The starting design was a 63-residue minibinder with three helices, modelled against an anti-sigma factor antagonist from Chloroflexota.

Target sequence: MELQTKQLNPQAVLIRINGRFDAAVVEQVKRVWIEDETIHFVVADLSETTFIDSIGLATLVSGLKSTRQRGGELILLKPTEPVKVILELTRMNMVFKMAATLDEVEALTKAS

Starting binder sequence: NEEEEIERILEKVAKAVKKIFDDDDDDDDDDDDLIDELVEALKSFFRVFGRYKGFREFFEAFV

The binder's first two helices lay across a largely nonpolar surface that included target L57, V61, I86, L89, T90 and M92, while its third helix reached target F51 and S54. Acidic binder residues paired with target K65 and R91. All structures and binding outcomes here were computed, and none was measured. Each round mutated the parent, the best binder up to that point.

## Round 1

The mutations were V13H, I20E, V39F and F46N. V13 had grazed target T90 and M92, I20 had rested on target V61 and K65, V39 had met target I55, and F46 had covered target S54, L57, I86 and T90. The set made predicted binding much weaker. No reliable pose emerged, perhaps because polar groups had replaced several hydrophobic contacts.

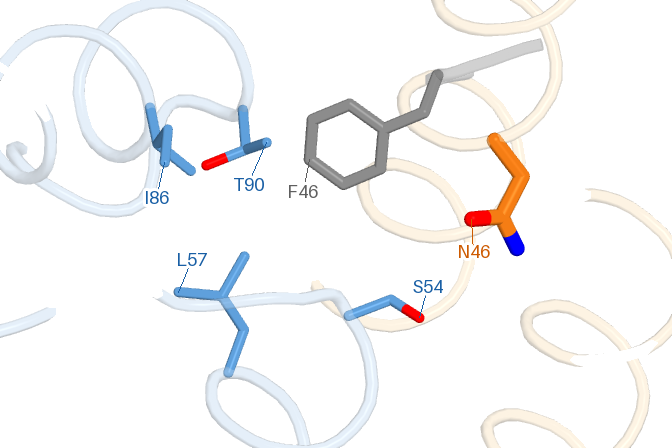
Binder F46N with target S54, L57, I86 and T90, showing the old side chain in gray, the new in orange and the target's residues in blue. Each close-up shows one of several predicted models, with close polar atoms joined by dashes; only those that persist from model to model count as bonds in the text.

## Round 2

I20M and F46H revisited two of those sites, and D25E lengthened a loop residue that had brushed target Q69. The model suggested far lower affinity and could not place the binder with confidence. Histidine kept a ring at position 46, but probably one too polar for the surface around target L57 and I86.

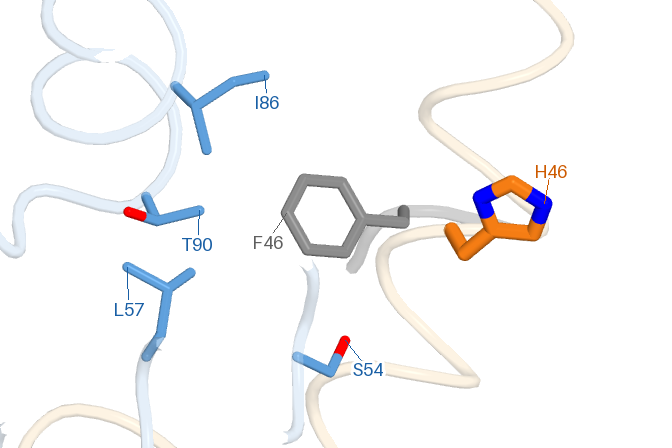
Binder F46H, overlaid on the parent's pose, with target S54, L57, I86 and T90.

## Round 3

F21M, L38E, L42Y and F45M altered a hydrophobic stripe. F21 had touched target V61, L64 and K65; L38, target A58 and V61; L42, target S54, L57 and T90; and F45, target L89 and T90. Predicted binding fell steeply, and the pose was uncertain. Burying a charge at position 38 was one plausible cost.

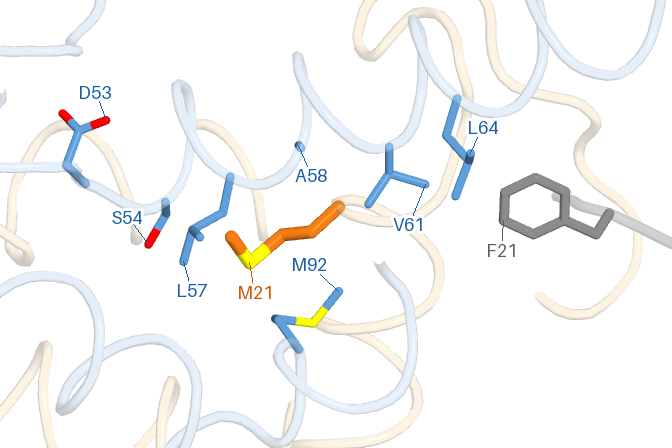
Binder F21M, overlaid on the parent's pose, with target residues including L57, V61 and L64.

## Round 4

L10V shortened a side chain lying against target T90 and R91, and F21W enlarged the ring beside target V61. A61Y and F62Y changed residues touching target F51, with F62 also hydrogen-bonded through its backbone to target S54. The computed verdict was a large weakening. V10 lost target T90, W21 left target V61 for R68, and both tyrosines lost target F51, suggesting that the larger side chains fitted poorly.

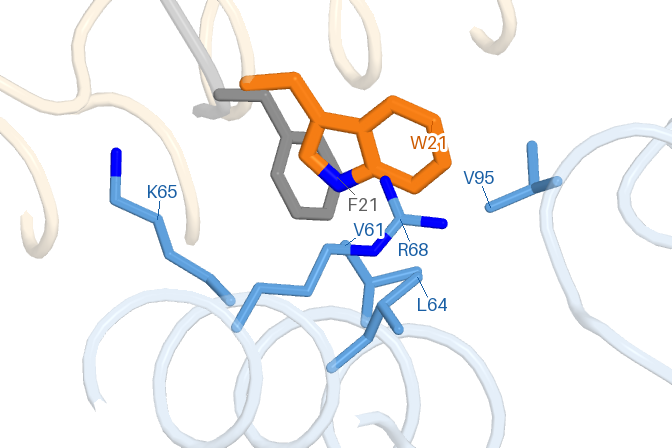
Binder F21W with target V61, L64, K65, R68 and V95.

## Round 5

D23A removed an acid paired with target K65, while F46L and F62Y changed the two rings that had touched target I86. Together they made predicted binding weaker. A23 and L46 only skimmed the target, and Y62 had no lasting contact. Leucine apparently could not fill the space of F46, although the other losses may have mattered as much.

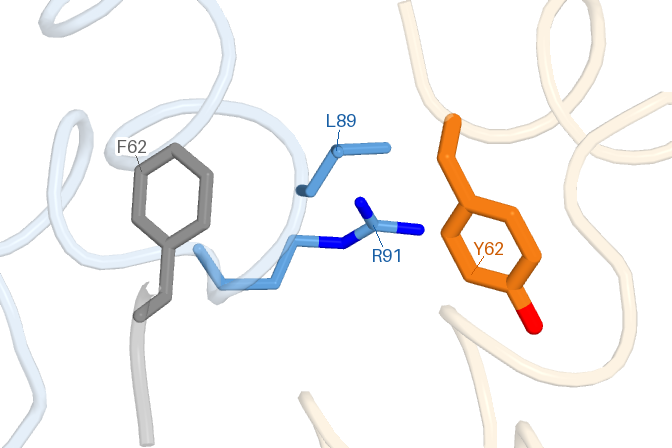
Binder F62Y, with the parent overlaid on the new pose, and target L89 and R91.

## Round 6

E7I replaced the salt-bridge partner of target R91, F21Y added a hydroxyl near target V61 and L64, and D23E lengthened the acid facing target K65. The model put affinity well below the parent's. Without a trustworthy pose, there were no contacts to explain the drop.

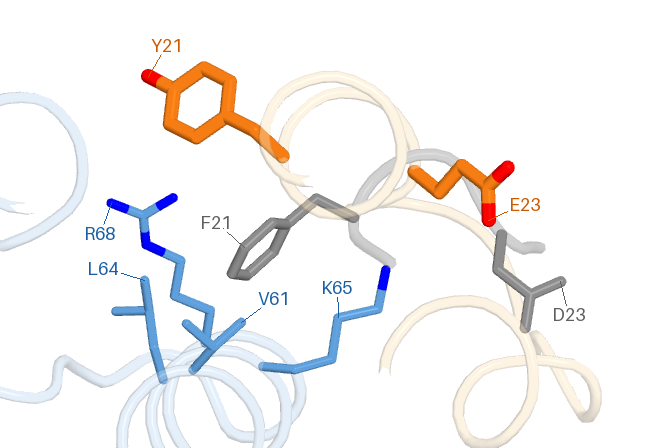
Binder F21Y and D23E with target V61, L64, K65 and R68.

## Round 7

E7V again changed the partner of target R91. It came with I35L beside target S62, L38F over target A58 and V61, and A61E beside target F51. Binding was predicted to go down. F38 additionally reached target L57 and M92, L35 reached target A58, and E61 paired with target R20. However, V7 made no steady contact and F46 left target S54 and L57, so the gains may have displaced more useful packing.

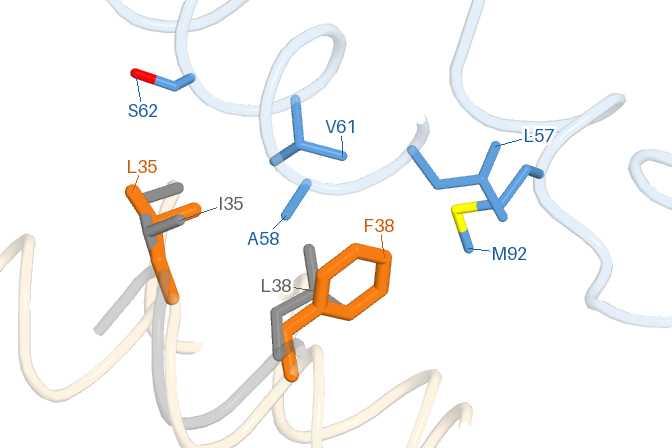
Binder L38F and I35L with target L57, A58, V61, S62 and M92.

## Round 8

F45Y and F46R changed adjacent rings that both touched target T90, and A61L added bulk beside target F51. The prediction was for greatly weakened binding. Y45 hydrogen-bonded to the backbone of target L89, but R46 and L61 held no stable contacts, and the E7 salt bridge disappeared. Arginine was probably ill suited to the nonpolar site that F46 had filled.

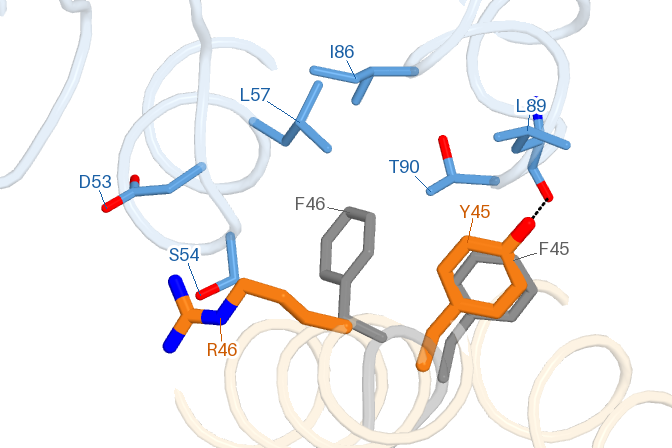
Binder F46R and F45Y with target S54, L57, I86, L89 and T90.

## Round 9

F21D placed an acid where a ring had met target V61 and L64, and D25E changed the residue near target Q69. F45L and F59W replaced two contacts with target L89. These mutations made modelled binding far weaker. The pose shifted, with D21 pairing with target R68 and W59 moving to target F51 and I86. The new salt bridge seemingly could not repay the lost packing and the broken link between E7 and target R91.

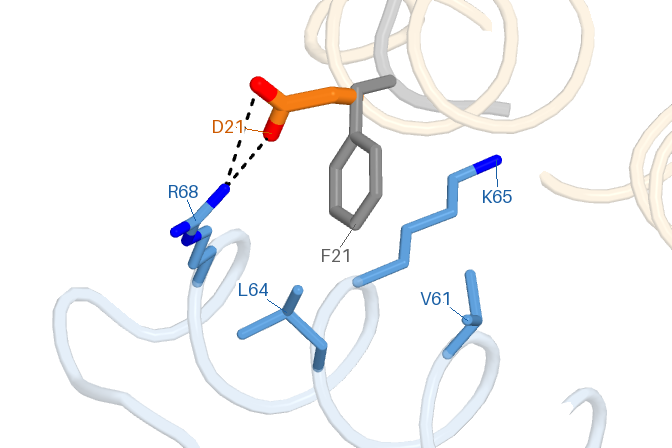
Binder F21D with target V61, L64, K65 and R68.

## Round 10

F21L, F45L and F62L exchanged rings for leucines near target L64, T90 and F51, respectively. D31E lengthened an acid paired with target K65. The model suggested higher affinity, and this variant became the parent.

E31 kept its salt bridge and added a hydrogen bond to target S62. L21 retained target L64 and K65, and L45 retained target T90, though L62 had no steady contact in this model. Elsewhere, V17 reached target V61, and L38 and L42 reached target M92. Smaller side chains may have let the helices settle closer, but no single mutation could be credited.

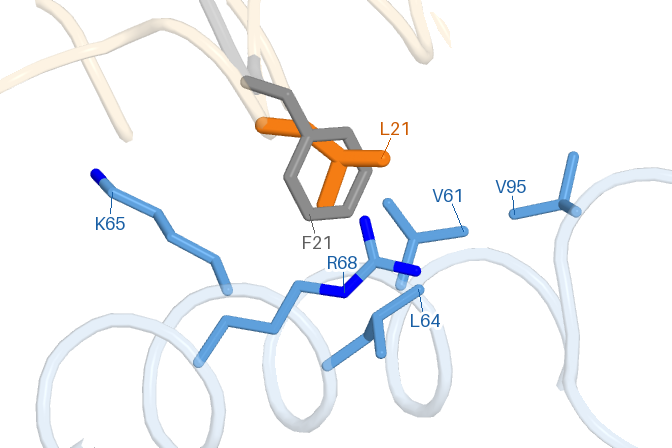
Binder F21L with target V61, L64, K65, R68 and V95.

## Round 11

L38V shortened a side chain touching target A58, V61 and M92, and V39P replaced its neighbor, which had met target S54 and I55. Predicted binding dropped sharply. V38 no longer reached target M92, P39 touched target A58 instead, and E31 lost its bond to target S62. Proline cannot donate a helical backbone hydrogen bond and may have distorted the second helix.

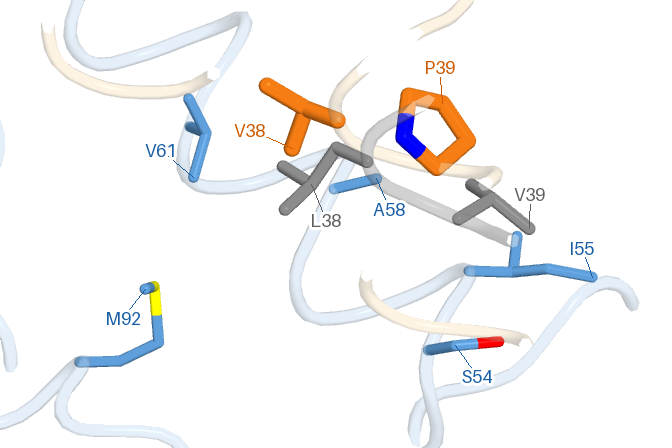
Binder L38V and V39P with target S54, I55, A58, V61 and M92.

## Round 12

E7Y, V17A, L21M and L38R changed the contacts with target R91, V95, L64 and A58, respectively; V17 and L38 had also shared target V61 and M92. The computed result was much poorer binding, with no dependable pose. Shrinking one hydrophobic side chain and charging another probably undermined the packing around target M92.

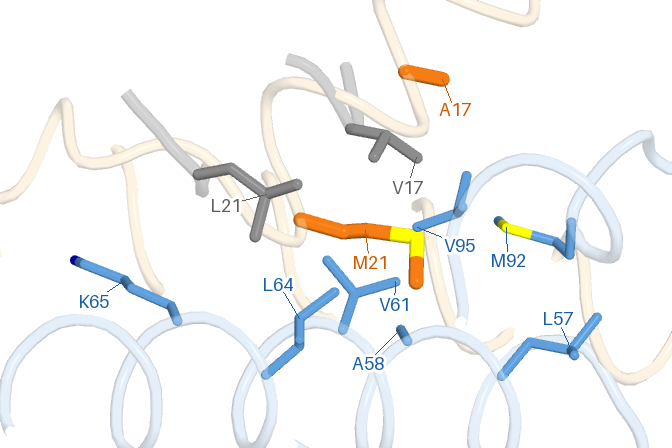
Binder L21M and V17A, overlaid on the parent's pose, with target V61, L64, K65, M92 and V95.

## Round 13

V17I added a carbon against target V61, M92 and V95, while F49Q and F58Y changed two rings touching target L89. The combination made predicted binding stronger and was carried forward. I17 and Y58 kept their predecessors' partners, and Q49 added a hydrogen bond to the backbone of target L89. F46 regained target L57, although L38 and L42 lost target M92. The new hydrogen bond and a fuller fit at position 17 were both plausible contributors.

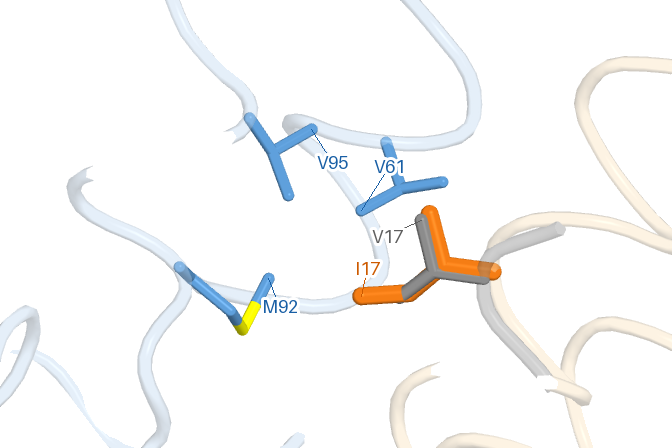
Binder V17I with target V61, M92 and V95.

## Round 14

E7Q neutralized the partner of target R91, and I17L rearranged the side chain touching target V95. Q49M replaced the amide bonded to target L89, and L62M changed a leucine that in this parent touched target F51 and I86 and hydrogen-bonded to S54. The model suggested lower affinity. Q7 only grazed target R91, L17 missed target V95, and M49 and M62 kept their packing without the hydrogen bonds. Hydrophobic contact alone seemed insufficient.

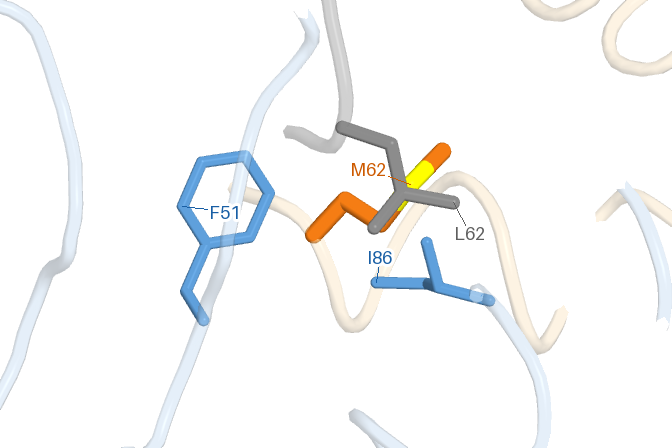
Binder L62M, with the parent overlaid on the new pose, and target F51 and I86.

## Round 15

V39I enlarged a residue lightly touching target S54, I55 and A58, and L62F restored the original ring near target F51 and I86. Computed binding declined. I39 engaged its neighbors more fully, but F62 lost target I86 and the backbone bonds to target S54, which may have outweighed that gain.

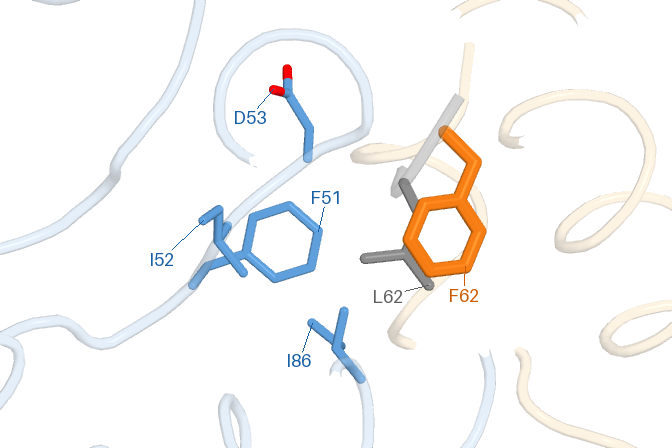
Binder L62F with target F51, I52, D53 and I86.

## Round 16

D23L replaced a loop acid that had paired with target K65 and bonded through its backbone to target Q69. K53Y changed a binder residue at the fringe of target L89. The predicted outcome was improved binding, making this the new parent. L23 kept the bond to target Q69, while Y53 made no lasting contact. Binder D28 took up a salt bridge with target K65, I35 reached target A58, and F46 reached target S54. The benefit was probably indirect, since neither new side chain added a contact.

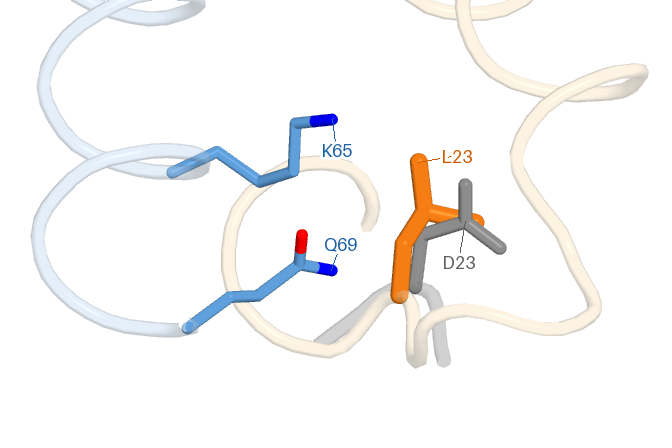
Binder D23L with target K65 and Q69.

## Round 17

L23G removed the side chain of the residue bonded to target Q69, and L45T put a small polar group against target T90. The pair made predicted binding considerably weaker. G23 kept its backbone bond, but D28 lost target K65, and T45 only brushed the surface. A looser loop and thinner packing could both have contributed.

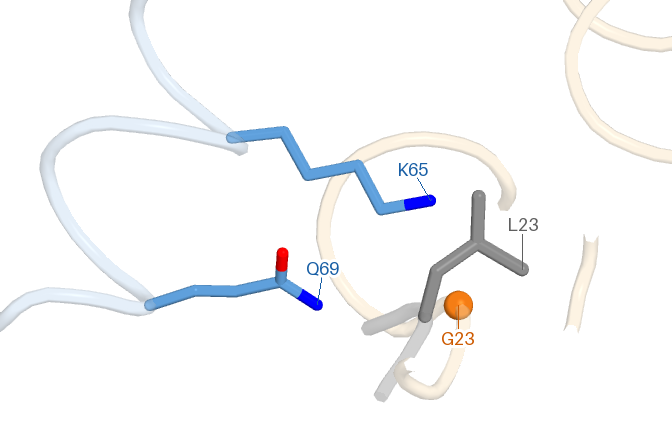
Binder L23G with target K65 and Q69.

## Round 18

L10R put a positive charge where leucine had touched target T90 and R91, and E31I replaced the acid bonded to target S62 and K65. F46T and A61G shrank the contacts with target L57 and F51. The model suggested a large loss of affinity. R10 bonded to the backbone of target L89 but sat close to target R91, where repulsion was likely. I31 lost the polar bonds, T46 disengaged, and G61 made only glancing contact.

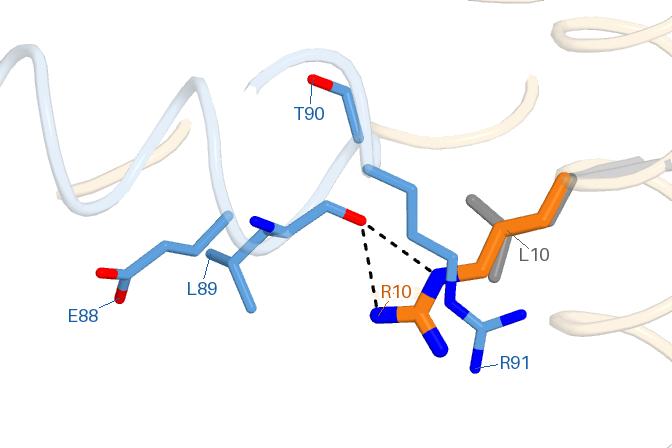
Binder L10R with target E88, L89, T90 and R91.

## Round 19

E7K reversed the charge facing target R91, Q49N shortened the amide bonded to target L89, and L62F again placed a ring near target F51. Binding was predicted to go down. K7 held no contact, and N49 lost the hydrogen bond, presumably for lack of reach. F62 spread across target F51, I52, D53 and I86, but it and binder V63 lost their backbone bonds to target S54.

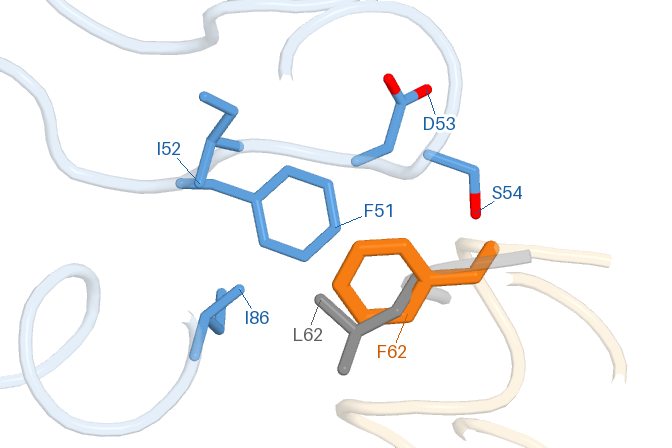
Binder L62F with target F51, I52, D53, S54 and I86.

## The final design

The best design came from round 16 and carried V17I, F21L, D23L, D31E, F45L, F49Q, K53Y, F58Y and F62L. It was predicted to bind far better than the starting design, with a confidently modelled interface.

Final binder sequence: NEEEEIERILEKVAKAIKKILDLDDDDDDDEDDLIDELVEALKSLFRVQGRYYGFREYFEALV

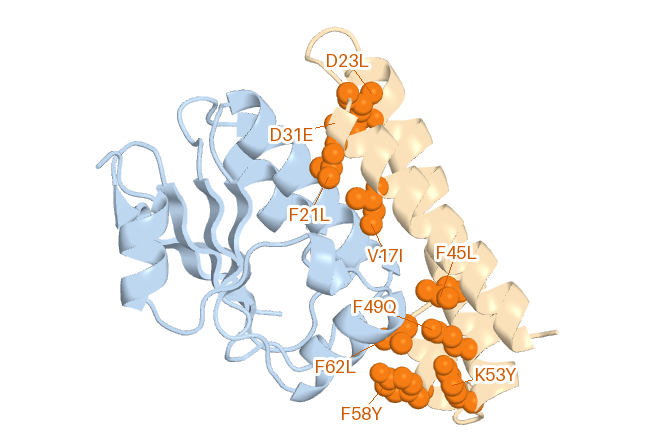
The final complex, with the target in pale blue, the binder in pale orange and the side chains changed from the start as orange spheres.

Because mutations always came in groups, the preferences at individual positions remained inferences. The predictions favored a hydrophobic core in which binder L10, I17, I20, L21, I35, L38, L42 and L45 covered the surface from target L57 to K65 and from target T90 to V95. Medium-sized aliphatic side chains suited these sites, whereas position 46 favored phenylalanine, and every variant that replaced it scored worse. Near target F51, a small A61 and a leucine at 62 were preferred, with the binder's terminal backbone bonded to target S54.

Around that core, the predictions favored polar groups with the right charge and reach: binder E7 for target R91, E31 for target S62 and K65, D28 for target K65, and Q49 for the backbone of target L89. They disfavored charges in the hydrophobic core, positive residues beside target R91, proline within the second helix, and added bulk that gained contacts at the expense of established packing or hydrogen bonds.